User: The target is a chorismate mutase family protein from the Terrabacteria group: MPVGNTAPLEALRGELDRIDEQLLDIIRRRIECCVRIADHKRENGVPMMQPHRIGIVQQRAAEYGAAHHVDRDFLRRLYEVIIEETCRVEDLVIAGDIAFPATGGGSIPE

The starting nanobody, numbered sequentially along its chain, is: QVQLQESGGGLVQAGGSLRLSCAASGSLGFNYRMGWYRQAPGKQRELVAAIYSLGTINYANSVKGRFTISRDNAANTVYLQMNSLKPEDTAVYYCNVKLKDDRLDYIDYWGQGTQVTVSS

Predicted complex (target, then binder):
């Protein structure tokens, strides 16, 4: 590729930037939803998972990856990260160690 | 099914140290958290320390700097090193394994508890 021909690459980088913004926003919204679920559990009780559901979400992610040409192991690891963070946030909310603002503007605890 | 076997509790003088161990038998699968809770007489059970599946660690504020949680993945064993113990650390300490999904549903497994008594 000629060094001076960067306009198509810049357009692709722009598209990636927009996708990354959407990705970050979706992750934020997912965490906020999990905070609302944790608040509900703190106030009203906690549903129990049945043993047969263990690993279901990671398996579903792997199946999606196989169907859509995204690496299965990558999606499995991605959901492990997501679930770890939501478990951490839930522990803090239930323990009463965190106050979250109203929905749509929440801070993510450290 | 997961079974938890705790050890290491006992009587210790203030300023002393104890190390708790908890061995998990059975398959933990994926998305699990291991941790220690404690319950003093007349109080609610509280989370003391947790280590999450990818190695992130959380401590209760009352034990930060004094307690250290660690894990031996090959042995499915979690440890709680308790240094600079105070009489207010006196409690029954419970090992806990929590299996969790992406919808915040969970299964808890609990140990039988081990008594830690810190005398002044």

Where does it sit?

Advisor: On a largely helical surface. CDR1 and CDR2 meet the target helix carrying I83, E84 and D91, while CDR3 reaches target I37, I54 and the loop around M49. All structures and outcomes here are computed predictions, with no binding measurements behind them.

User: What about N31F with D105W? Binder N31 hydrogen-bonds to target Q58 and touches I83; binder D105 contacts target M49 and salt-bridges to R53.

Advisor: The variant scores below the starting design and has no reliable pose. Aromatic rings may fit poorly in these polar positions, though either mutation could be responsible.

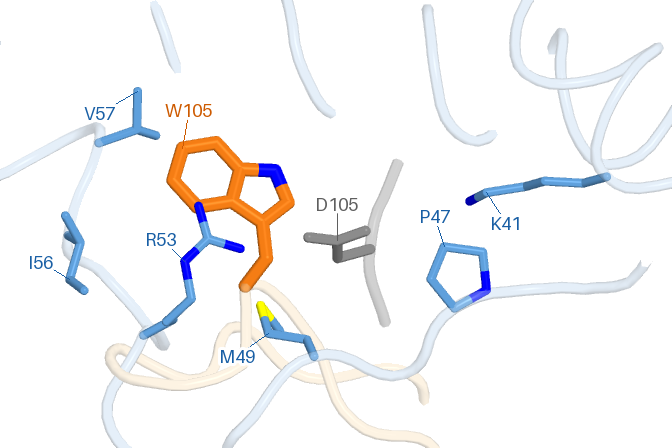
D105W is overlaid on the earlier pose near target M49 and R53, with the old side chain gray, the new one orange and target residues blue. Here and below, any dashes link polar atoms that lie close in one sampled model; the discussion ignores those that don't recur across predictions.

User: And S53R with D102S? Binder S53 grazes target E84; binder D102 lies against target V57 and I83, with a backbone hydrogen bond to R30.

Advisor: Predicted affinity is essentially unchanged, so the starting design stays. The new arginine pairs with target E80, and the serine keeps the backbone bond while touching target Y79 and I83. Binder D105 loses its salt bridge, perhaps offsetting the gain.

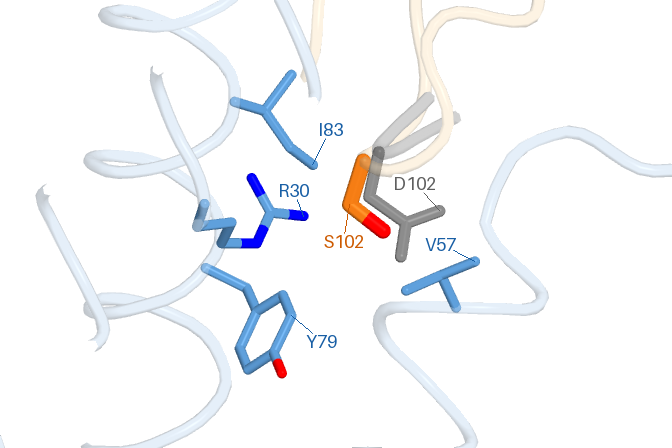
D102S is shown with target R30, V57, Y79 and I83.

User: What if N31S alone replaces the binder asparagine that meets target Q58 and I83?

Advisor: Predicted affinity decreases, and the placement becomes uncertain. Serine may be too short to stand in for asparagine.

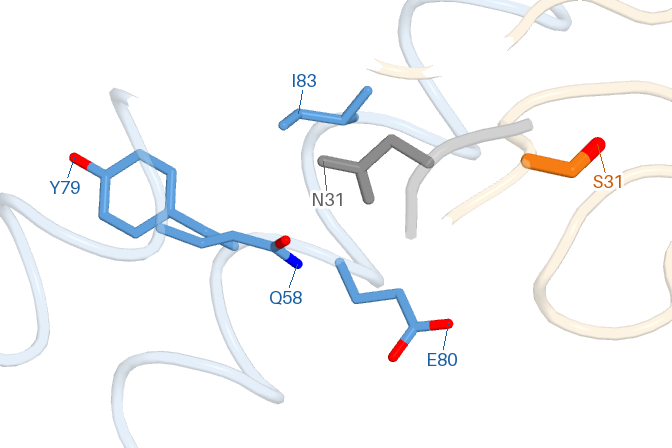
N31S is overlaid on the earlier pose near target Q58 and I83.

User: How about D102A with I107V? Binder D102 contacts target R30, V57 and I83, and binder I107 rests on target M49 and I54.

Advisor: This scores above the start and becomes the current lead. Alanine keeps those contacts and adds target Y79, valine adds target M48 and P51, and binder Y106 gains a hydrogen bond to the target V46 backbone. Binder D105 loses its salt bridge. Removing charge from a hydrophobic patch may help, but neither mutation can take sole credit.

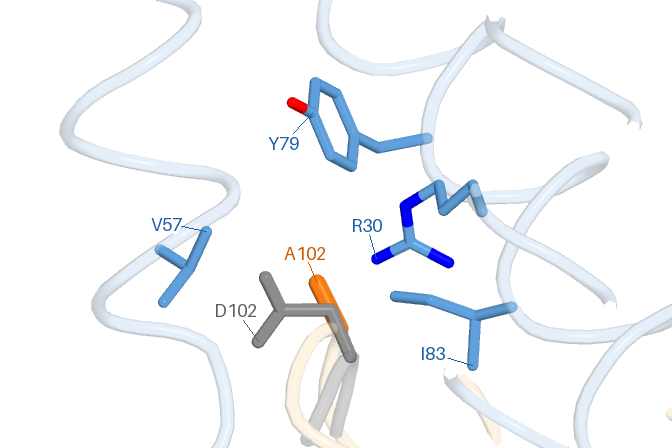
D102A is shown with target R30, V57, Y79 and I83.

User: What do S53D and L99F do? Binder S53 and L99 only brush target E84 and I54, respectively.

Advisor: Together they score below the current lead. Phenylalanine packs against target I54, but binder G55 loses its backbone bond to target E84, and binder R33 its contact with target C87. Aspartate near the acidic E84 may be unfavorable, or the ring may shift the fit.

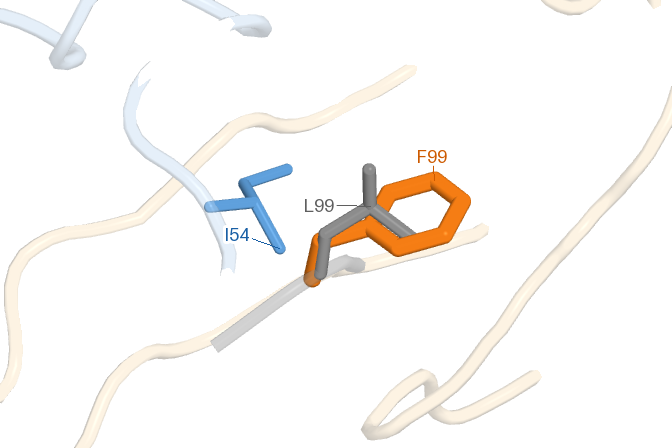
L99F is shown beside target I54.

User: And L54N? Binder L54 sits against target V81 and E84, with a backbone hydrogen bond to E84.

Advisor: Predicted affinity decreases, with no dependable pose. A polar amide probably cannot reproduce leucine's packing.

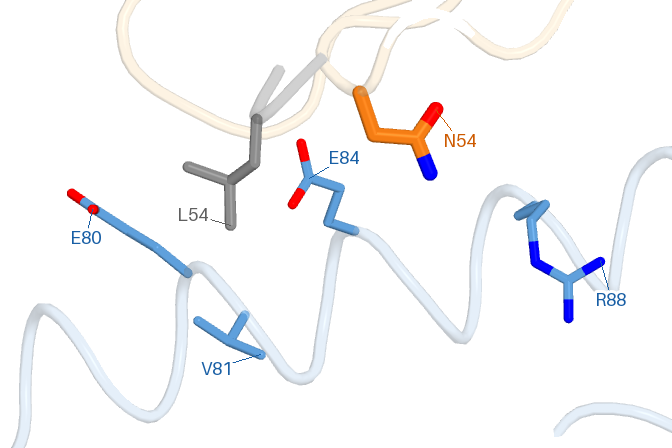
L54N is shown with target E80, V81, E84 and R88.

User: What about A102V, where binder alanine contacts target R30, V57, Y79 and I83?

Advisor: It scores level with the current lead, so alanine stays. Valine keeps the same partners, and binder N31 regains its bond to target Q58. There seems to be room for a little more bulk, without clear benefit.

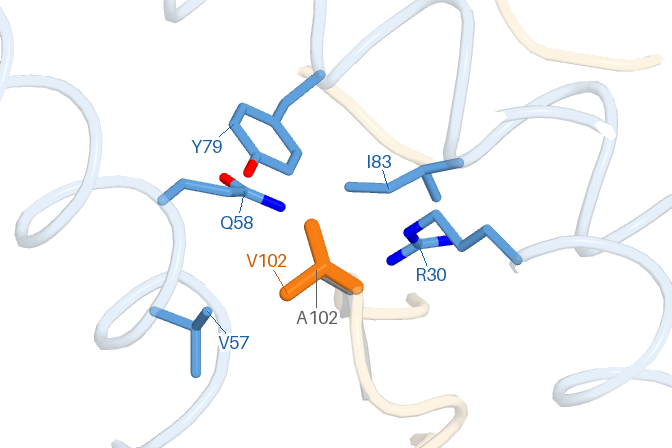
A102V is shown with target R30, V57, Y79 and I83.

User: How does D105K fare? Binder D105 now contacts only target M49.

Advisor: Predicted affinity decreases sharply, and the model cannot place the nanobody with confidence. Lysine may be repelled by nearby target K41 and R53.

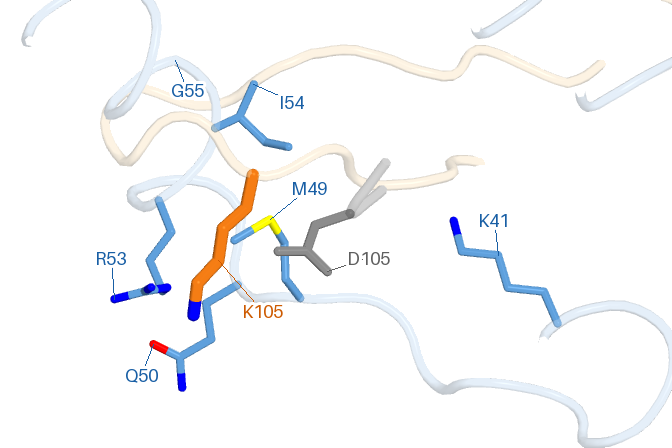
D105K is overlaid on the earlier pose near target K41, M49 and R53.

User: And Y52R? Binder Y52 lies across target E84, C87, R88 and D91, hydrogen-bonding to D91.

Advisor: The variant scores below the current lead, and its pose is uncertain. Despite the nearby acids, arginine probably loses the ring's broad packing while bringing positive charge close to target R88.

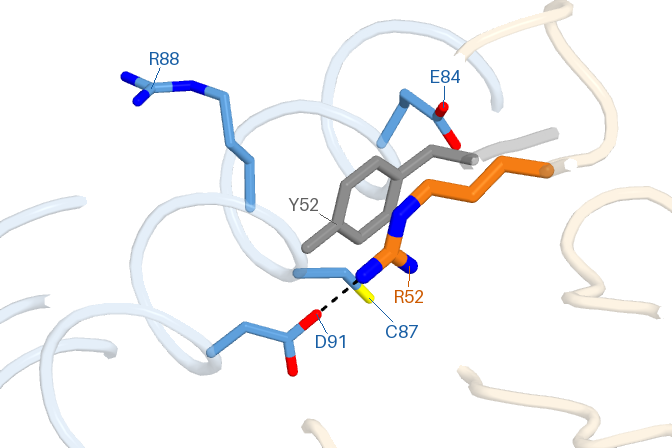
Y52R is shown with target E84, C87, R88 and D91.

User: What about D101L with A102V? Binder D101 touches target I54, and binder A102 contacts target R30, V57, Y79 and I83.

Advisor: This scores far below the current lead, with no trustworthy pose. Since A102V alone is neutral, D101L is the likelier cause; the position may need a polar side chain.

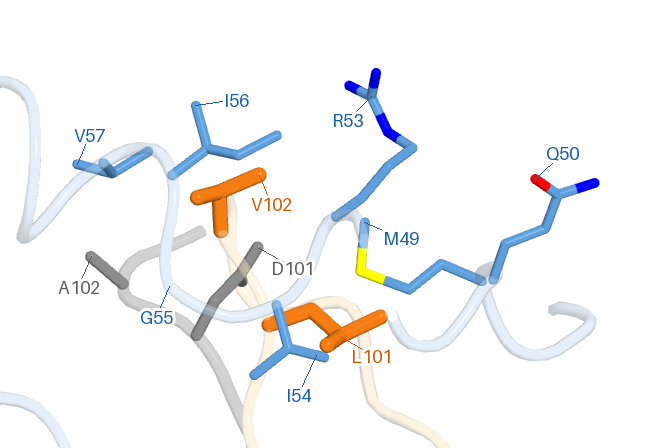
D101L and A102V are overlaid on the earlier pose near target I54 and V57.

User: And Y106I? Binder Y106 packs against target P47 and M48 and hydrogen-bonds to the backbone of target V46, M48 and M49.

Advisor: Predicted affinity decreases. Isoleucine only skims target K41, M48, M49 and E90. Tyrosine's ring and hydroxyl appear to secure the target loop.

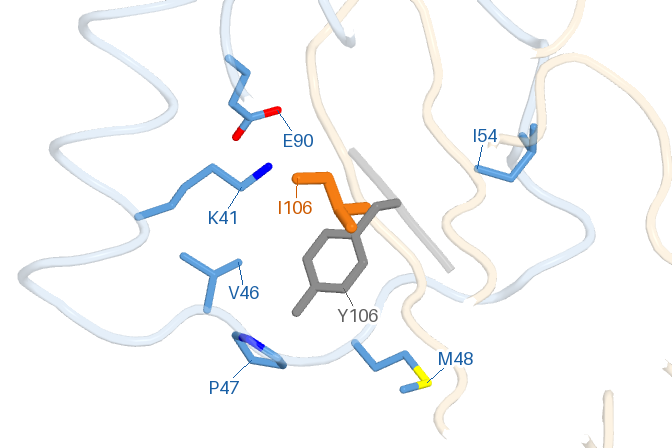
Y106I is shown with target K41, V46, P47 and M48.

User: How about L54I with Y109L? Binder L54 contacts target V81 and E84, while binder Y109 grazes target P51.

Advisor: The pair scores far below the current lead and yields no reliable placement. Isoleucine's earlier branching may fit badly, but Y109L could also contribute.

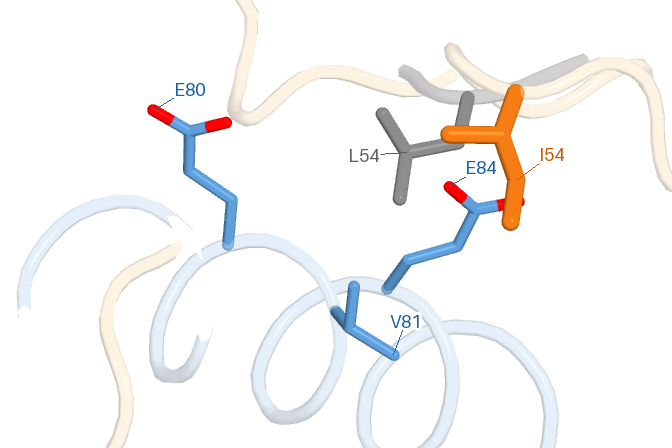
L54I is shown with target E80, V81 and E84.

User: Then L54V alone, again replacing the binder leucine against target V81 and E84?

Advisor: Predicted affinity decreases. Valine keeps its contacts with target E84 but misses V81, and binder G55 loses its backbone bond to E84. All three replacements are consistent with a need for leucine's reach and shape.

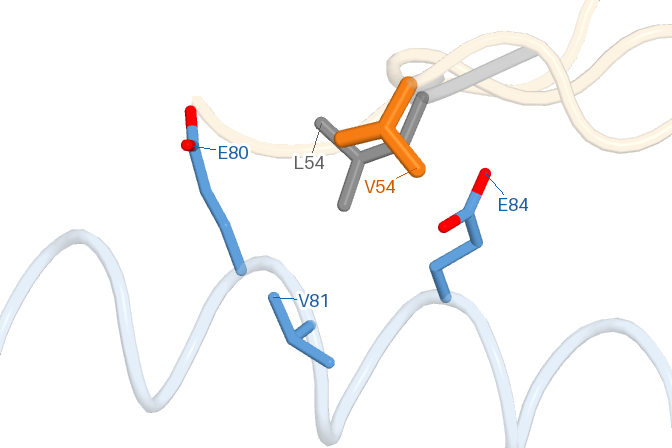
L54V is shown with target E80, V81 and E84.

User: What does D101N do where binder aspartate touches target I54?

Advisor: Predicted affinity increases, making this the current lead. Asparagine hydrogen-bonds to the target I54 backbone and packs against I54 and V57. Its amide can donate a hydrogen bond, unlike charged aspartate or leucine, which plausibly explains the preference.

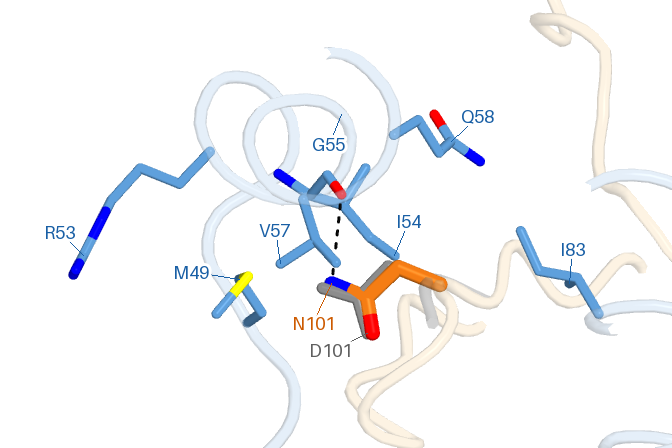
D101N is shown with target I54, V57 and Q58.

User: And L104Y? Binder L104 nestles against target C34, I37 and T86, with a backbone hydrogen bond to K41.

Advisor: It scores far below the current lead, leaving the pose unresolved. Tyrosine is probably too large for this pocket.

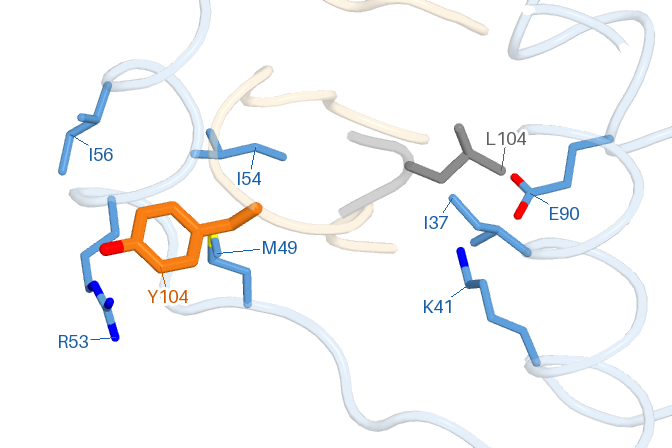
L104Y is overlaid on the earlier pose near target I37, K41 and E90.

User: What about K100M? Binder K100 contacts target I83 and C87, salt-bridges to E90 and lies near the similarly charged K41.

Advisor: This scores above the current lead and replaces it. Methionine packs against target I83, T86, C87 and E90, while binder K98 now salt-bridges to target E90 and D91. The likely benefit is more packing and less repulsion, with another lysine taking over the charge pairing.

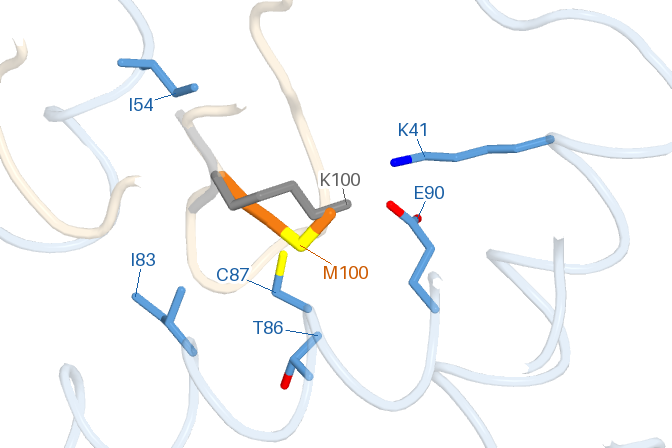
K100M is shown with target K41, I83, T86, C87 and E90.

User: Which design is best overall?

Advisor: The one carrying K100M, D101N, D102A and I107V, which scores far above the start and has a confidently predicted interface: QVQLQESGGGLVQAGGSLRLSCAASGSLGFNYRMGWYRQAPGKQRELVAAIYSLGTINYANSVKGRFTISRDNAANTVYLQMNSLKPEDTAVYYCNVKLMNARLDYVDYWGQGTQVTVSS

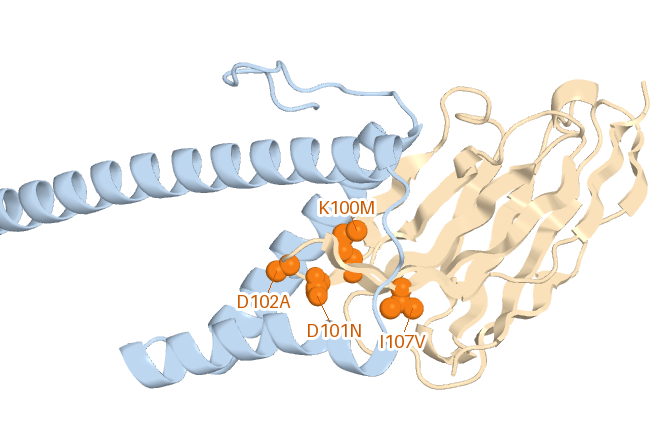
The final complex shows the target in pale blue, the binder in pale orange and the changed side chains as orange spheres.

User: What does this target want from a binder?

Advisor: The predictions favor uncharged side chains at binder positions 100 to 102: methionine against target I83 and C87, asparagine bonding to the target I54 backbone, and a small residue beside target Y79. Valine at binder 107 suits target P51 and I54, though its separate contribution is unknown.

They also favor keeping binder N31, Y52 and L54 along the target helix around E84, binder L104 in the pocket by target I37, and binder Y106 on the target's V46 to M49 loop. Binder R33 and K98 supply positive charge for target E90 and D91.

The changes they disfavor are shortening or reshaping binder 31 or 54, removing either of those tyrosines, and placing a large ring at binder 104, lysine at 105 or, probably, leucine at 101.